The target is a HAD-superfamily hydrolase (subfamily IA, variant 1) from Halobacteria.

Target sequence: MIDDVSAVVYDLDGTLVNLVVNWKQVARDVADVLSDHGVDASGADLWAMLDLADEANARGAVESVIGDHECLGARRSKRLPHADELLRRDVPVGVCSLNCEASCHVSLETHGLADAVDAVVGRDSVPTRKPDPEPLRATLRTLGIDGPALFIGDSPRDELTAERAGVAFEYV

Starting nanobody, numbered sequentially along the chain: QVQLQESGGGLVQPGGSLRLSCAASGDVFIIDEIGWYRQSPGKQRELVATITTGGTTEHVYSVKGRFTISRENAKNAWYLQMNSLKPEDTGVYYCHADGFNTGHSWGQGTQVTVSS

Modelled complex:
């Protein structure tokens, strides 16, 4: 049990909410954008499609497509029990997510959490992504915290992020 | 959503072998990494091995040379071949899928018991 921390950071999807996104449709829409730029994305996963988009100077178009889906999914999202735990925290709270920043804000607004969250870092907020420690470090910097912090998430990628950042981690 | 189902656990004697299977269904195309984890009685869940969609594998030191993670190309299935089993390998083994926003990609677990 991890107590006496100066800040708590939460992952979003799978931790505070379940986003409702049709990822099959996302992949089809992204593939269409890449095809318009002369890129065949057959067999690629979505992270690979983002890399292909960078190479083809199509990153902005692809991110716009993914982000629109994520924001729609955020409006439809389901609240999870840790959202209530978040509201009971008496220290600064942040969100550090692989979802785009806009969808994080939409999720938090949808479920009445926005006023309780002091920092949000999404996929597009910093140049690197989890399990790189920088997104979590950026979240903590925005919170302005000079003490021990706790990262709460639902995946080993989040755990590895916390380990690399020197931050305590707890599974949901 | 991705759904995972483990199978292949059981009771074996020390030195024996088991092959665990993890079958994925649903939005499997968003998976970029699969991992096997285990939880021994009284301990926290720990990583055993991972494999990326590109085929890169990693194994923790305690299982290196004894366990092999793999993927069957024609299926959405992953395996953990466990050889030279020891009593300390006893635990519940979980499959985990990581990928683009997959937040709830744990299986229910399969029990492995290595009798002393």
């Amino acid at each position: 049990m991890i107590d006496d921390v100066s800040a708590v950071v939460y992952d979003l999807d799978g931790t505070l909410v379940n986003l409702v996104v049709n990822w099959k449709q996302v992949a089809r829409d992204v593939a269409d954008v890449l095809s318009d730029h002369g890129v065949d994305a057959s067999g690629a996963d979505l992270w690979a499609m983002l890399d292909l988009a960078d190479e083809a100077n199509a990153r902005g178009a692809v991110e716009s497509v993914i982000g629109d889906h994520e924001c729609l999914g955020a409006r439809r999202s389901k609240r999870l029990p840790h959202a209530d735990e978040l509201l009971r925290r008496d220290v600064p709270v942040g969100v550090c997510s692989l979802n785009c920043e806009a969808s994080c804000h939409v999720s938090l607004e949808t479920h009445g959490l926005a006023d309780a969250v002091d920092a949000v870092v999404g996929r597009d907020s910093v140049p690197t992504r989890k399990p790189d420690p920088e997104p979590l470090r950026a979240t903590l910097r925005t919170l302005g915290i000079d003490g021990p912090a706790l990262f709460i998430g639902d995946s080993p990628r989040d755990e590895l992020t916390a380990e690399r950042a020197g931050v305590a981690f707890e599974y949901v | 959503q991705v759904q995972l189902q483990e199978s292949g656990g059981g009771l074996v004697q020390p030195g024996g072998s088991l092959r665990l299977s993890c079958a994925a269904s649903g939005d499997v195309f968003i998976i970029d990494e699969i991992g096997w984890y285990r939880q021994s009685p009284g301990k926290q869940r720990e990583l055993v091995a991972t494999i990326t969609t590109g085929g890169t594998t990693e194994h923790v030191y305690s299982v290196k040379g004894r366990f092999t993670i793999s993927r069957e190309n024609a299926k959405n299935a992953w395996y953990l071949q466990m050889n030279s089993l020891k009593p300390e390998d006893t635990g519940v083994y979980y499959c985990h899928a990581d990928g683009f926003n997959t937040g709830h990609s744990w299986g229910q677990g399969t029990q492995v018991t290595v009798s002393s």

All structures and binding effects here are computed predictions, not measurements.

The first round makes H96->Y in the binder's CDR3, where histidine rests against target P156. As a result of H96->Y, predicted affinity toward the target is lost, and the starting design remains the template. The variant cannot be placed reliably, perhaps because the larger ring does not fit beside the proline.

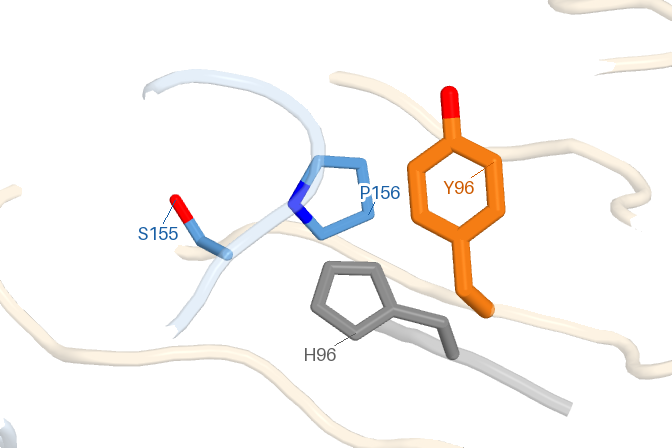
H96->Y near target S155 and P156, with the old side chain in gray, the new one in orange and target residues in blue. The close-ups each come from a single predicted structure, whose polar contacts are dashed; only those that persist from model to model count as bonds in the text.

Round two makes G103->A at a CDR3 position with no stable target contact. Provided G103->A is present, the binder's modelled grip stays about the same, and the template is unchanged. Alanine finds no steady partner either, although binder H104 gains a hydrogen bond to target D154. A methyl group seems to be tolerated here.

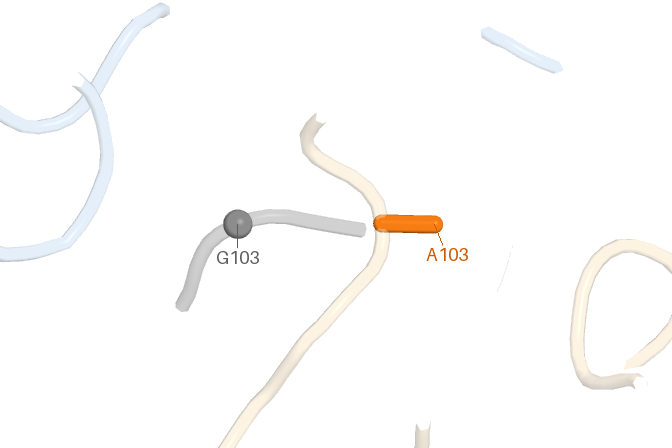
G103->A, with the old binder overlaid on the new pose and no target residue near enough to draw.

Round three combines I30->L + F100->V. In CDR1, I30 lies against target W23, while F100 in CDR3 sits in a largely hydrophobic pocket formed by target W23, L46, W47, L50, I66 and R123. Computed for I30->L + F100->V: much weaker binding, so the pair is dropped. No dependable pose emerges. Valine probably leaves much of the pocket empty, but neither mutation is tested alone.

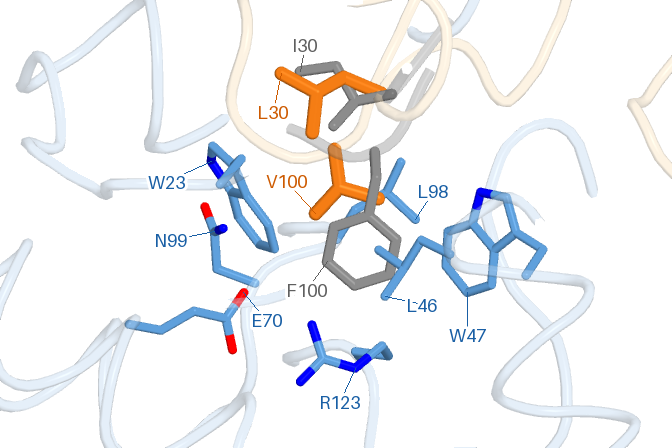
I30->L + F100->V, with target residues including W23, L46, W47 and R123.

Round four pairs G99->I + F100->I in CDR3. The glycine only grazes target W47 and R157, and F100 occupies the pocket. Taken together, these mutations appear to disfavor predicted binding and are discarded. The pose is again uncertain. A branched aliphatic chain may be a poor substitute for the flat ring, or position 99 may need glycine's flexibility.

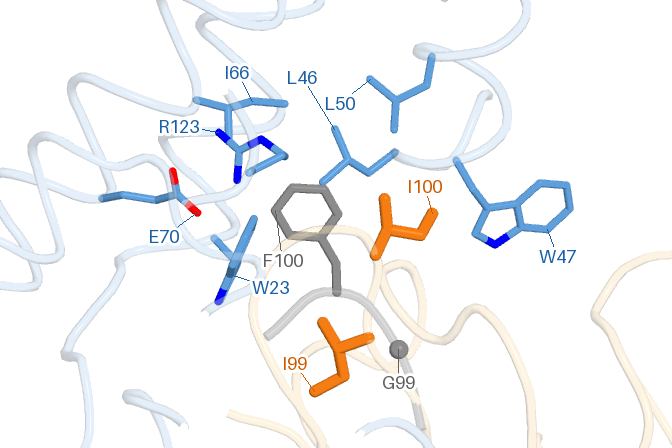
G99->I + F100->I, with target residues including W23, W47, L50 and I66.

Round five makes T102->D in CDR3, where threonine has no lasting contact. As a result of T102->D, predicted affinity is gained, and this design becomes the template. The aspartate forms a salt bridge with target K130, hydrogen bonds to S97 and the L98 backbone, and lies against D11 and D13. These polar bonds presumably outweigh repulsion from nearby target D11 and D158. CDR1 also gains contacts: binder D27 and D32 pair with target K24 and R129, respectively, and binder F29 bonds backbone to backbone with L46.

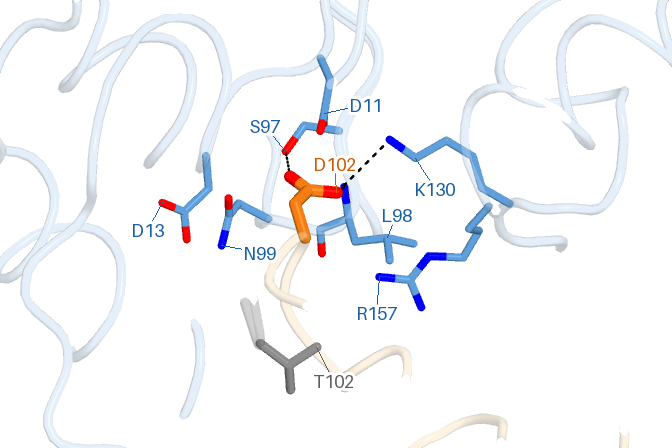
T102->D among target D11, D13, S97, L98 and K130, with the old binder overlaid on the new pose.

Round six makes D102->Y, replacing the carboxylate that engages target K130, S97 and L98. Provided D102->Y is present, the binder's hold is expected to loosen greatly, so D102 stays. The variant has no trustworthy pose. A bulky neutral ring cannot form the salt bridge and probably crowds this polar site.

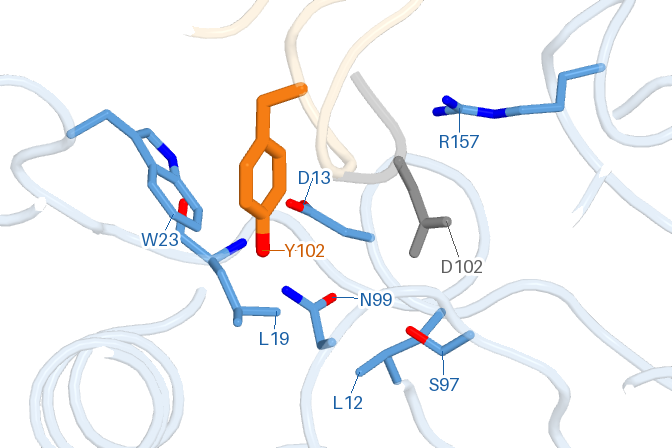
D102->Y near target D13, W23, S97 and R157, with the variant overlaid on the earlier design's pose.

Round seven makes G103->T, where the template's glycine brushes target R157. Computed for G103->T: weaker binding, and the mutation is set aside. Threonine only skims target W23, while the binder loses its D32 salt bridge to R129, its T53 contact with D45 and its N101 backbone bond to R157. Branching close to the backbone may distort the loop in a way that alanine does not.

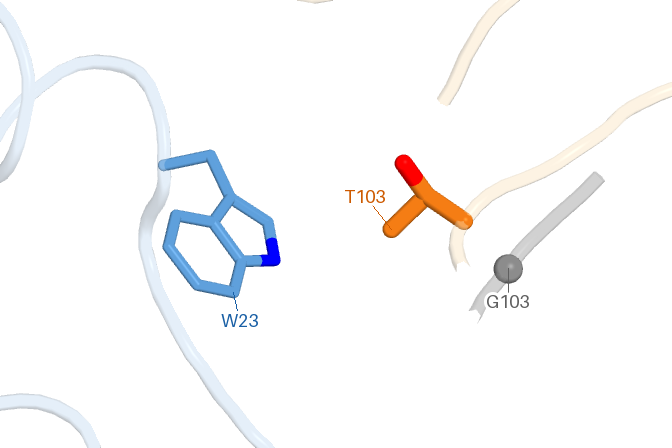
G103->T beside target W23.

Round eight makes I30->A, shortening the CDR1 side chain that leans on target W23. Taken on its own, I30->A appears to disfavor predicted binding, so isoleucine is retained. Alanine hardly reaches W23, and the salt bridges from binder D27 and D32 disappear. The larger side chain likely helps seat CDR1 in this template.

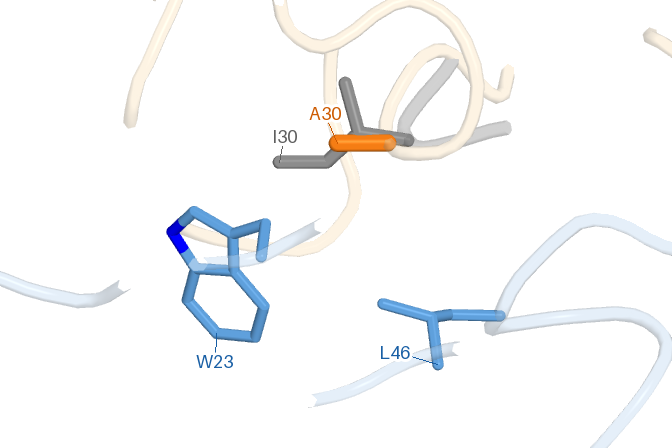
I30->A near target W23 and L46.

Round nine makes F100->Y at the ring that fills the pocket between target W23, L46, W47, L50, I66 and R123. As a result of F100->Y, computed affinity is gained, and the variant becomes the template. Tyrosine preserves the packing and adds hydrogen bonds to target E63 and R123, suggesting that the pocket suits an aromatic ring with a polar tip. Binder I31 gains a backbone bond to target W47, T53 shifts from D45 to W47, and D32 releases R129.

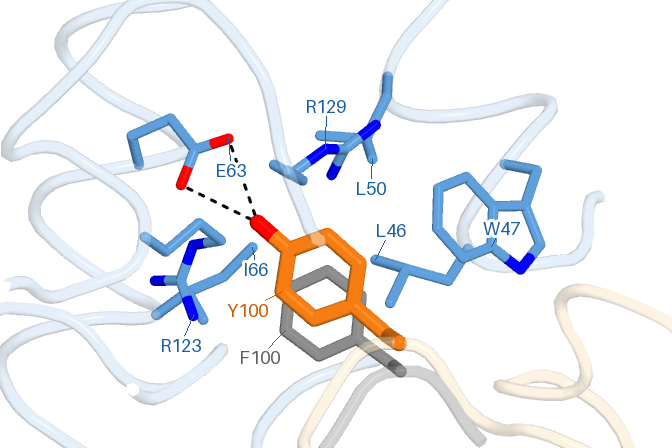
F100->Y among target L46, W47, L50, E63, I66 and R123.

Round ten makes G103->K, where glycine lightly contacts target D13 and R157. Provided G103->K is present, the modelled hold on the target loosens, and the template keeps its glycine. Lysine forms a salt bridge with target D13 and lies along W23, and binder N101 and D102 gain hydrogen bonds. However, binder D27, F29 and T53 lose their packing against target W23, L46 and W47, respectively. The new CDR3 bonds may come at the expense of the other loops.

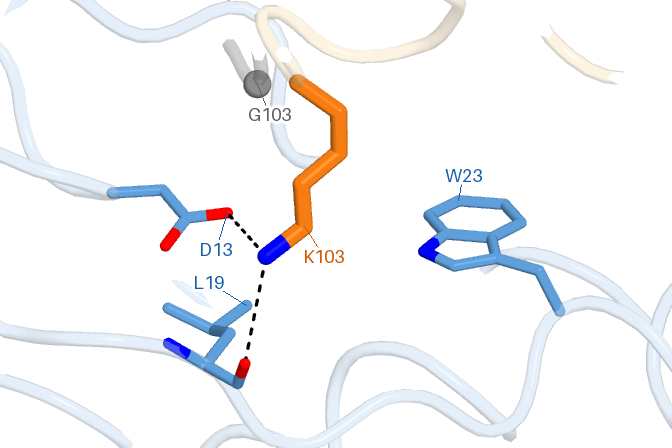
G103->K with target D13, L19 and W23.

Round eleven combines D32->F + N101->W. In CDR1, D32 contacts target W47 and forms a salt bridge with R157. In CDR3, N101 touches W23 and bonds to R157 through its backbone. Computed for D32->F + N101->W: weaker binding, and neither is kept. F32 still meets W47, and W101 spreads across target W23, W47, L50, I66 and L98. Both of the old bonds to R157 vanish, however, as does binder D98's packing against it. The added hydrophobic contact may not repay those losses.

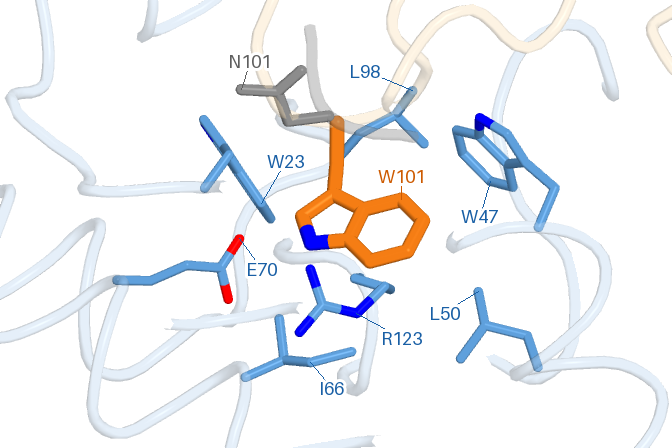
N101->W among target W23, W47, L50, I66 and L98.

Round twelve combines T53->R + G103->K. In CDR2, T53 rests on target W47, while G103 sits at the fringe of D13 and R157. Taken together, the mutations appear to favor predicted binding, and both enter the template. R53 keeps the W47 contact and adds a salt bridge to target D45, while K103 again engages D13 and W23. Binder N101 bonds to target E70 and R123, although I30 leaves W23 and D32 loses R157.

Because G103->K alone scores below the same template, R53 makes the difference in this pair, plausibly by anchoring CDR2. Whether R53 would help without K103 is untested.

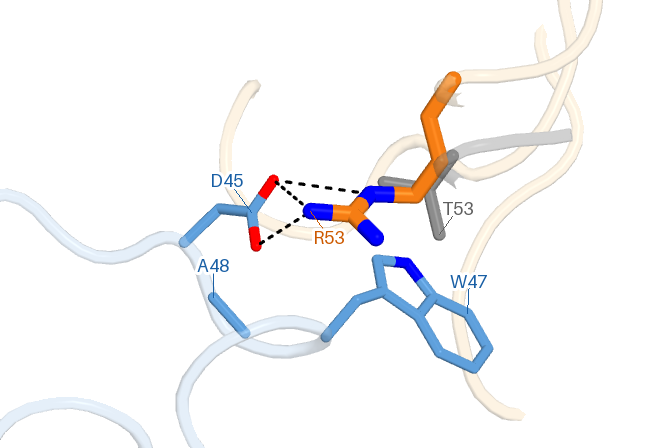
T53->R with target D45, W47 and A48.

Round thirteen makes I31->V in CDR1, where the binder's backbone hydrogen bonds to target W47. As a result of I31->V, predicted affinity is essentially neither gained nor lost, and the template keeps I31. Valine makes the same bond, as expected for a contact that does not use the side chain.

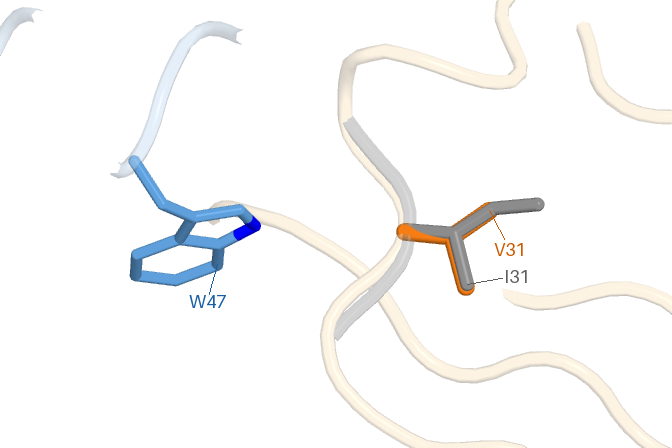
I31->V next to target W47.

Round fourteen makes D27->G, removing the CDR1 carboxylate that pairs with target K24. Provided D27->G is present, the predicted hold loosens sharply, so D27 remains. No convincing pose is found. Losing the salt bridge while making the backbone more flexible probably unsettles CDR1.

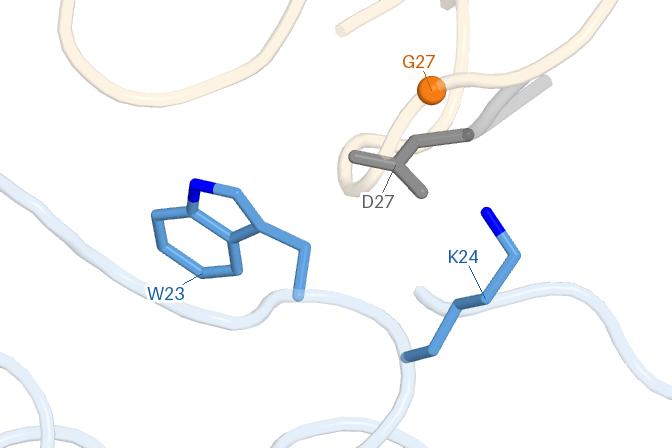
D27->G near target W23 and K24, with the variant overlaid on the earlier design's pose.

Round fifteen applies D102->Y to the current template, in which the aspartate hydrogen bonds to target S155 and forms a salt bridge with R157, still close to D11 and D158. Computed for D102->Y: far weaker binding, and the template stands. Tyrosine lies against target L98 and R157 without either polar bond, and binder F29 loses its contacts with A27, D45 and L46. The site seems to prefer a small acid even when that acid's partners change.

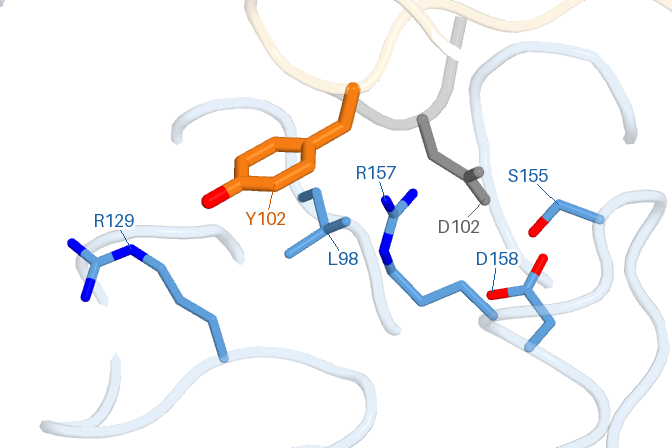
D102->Y among target L98, S155, R157 and D158.

Round sixteen pairs D27->E + D32->G in CDR1, where D27 pairs with target K24 and D32 lies against W47. Taken together, these mutations appear to disfavor modelled binding and are not adopted. E27 contacts target W23 and bonds to its backbone instead of pairing with K24, while G32 scarcely reaches W47. Binder D102 also loses S155 and R157. Reach may matter as much as charge at position 27, although the loss at position 32 could equally be responsible.

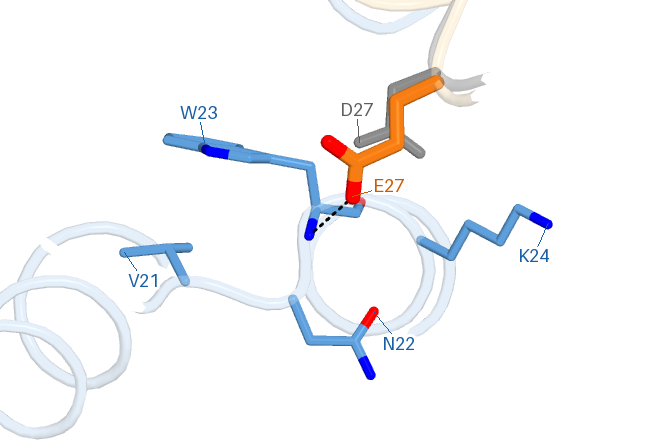
D27->E near target V21, N22, W23 and K24.

The best design overall comes from round twelve and carries T53->R + F100->Y + T102->D + G103->K. It is predicted to bind far better than the starting nanobody, with a confidently modelled interface.

Final sequence: QVQLQESGGGLVQPGGSLRLSCAASGDVFIIDEIGWYRQSPGKQRELVATITRGGTTEHVYSVKGRFTISRENAKNAWYLQMNSLKPEDTGVYYCHADGYNDKHSWGQGTQVTVSS

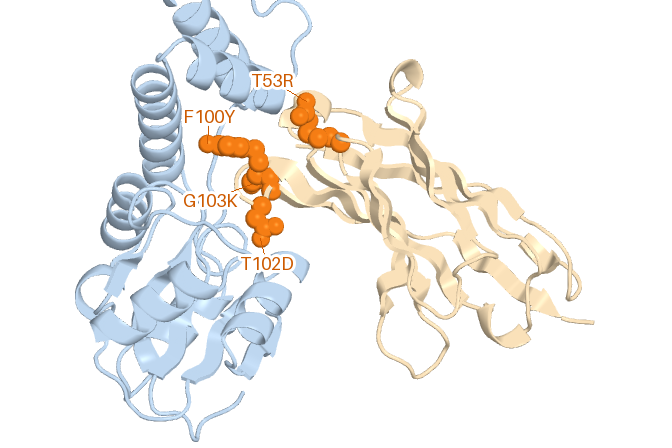
The final complex, with the target in pale blue, the binder in pale orange and the mutated side chains as orange spheres.

The predictions favor an aromatic residue at binder position 100, filling the pocket of target W23, L46, W47, L50 and I66. Tyrosine does best, although its hydrogen bonds to E63 and R123 do not persist in the final model. Around this core they favor charge pairing: binder D27 with target K24, D102 with R157, and, introduced together, R53 with D45 and K103 with D13. Binder F29 and the CDR1 backbone hold the surface around target W23, L46 and W47. Binder D98 also pairs with R157, N101 bonds to E70 and R123, H104 bonds to D154, and Y37, H96 and W106 surround P156.

The predictions argue against tyrosine at 96 or 102, glycine at 27, alanine at 30, and threonine or an unaccompanied lysine at 103. Aliphatic replacements at 100, changes at 32 and tryptophan at 101 also fare poorly, though only as parts of pairs. Valine at 31 and alanine at 103 are tolerated. Throughout, a new contact is best weighed against what the neighboring loops give up to make it.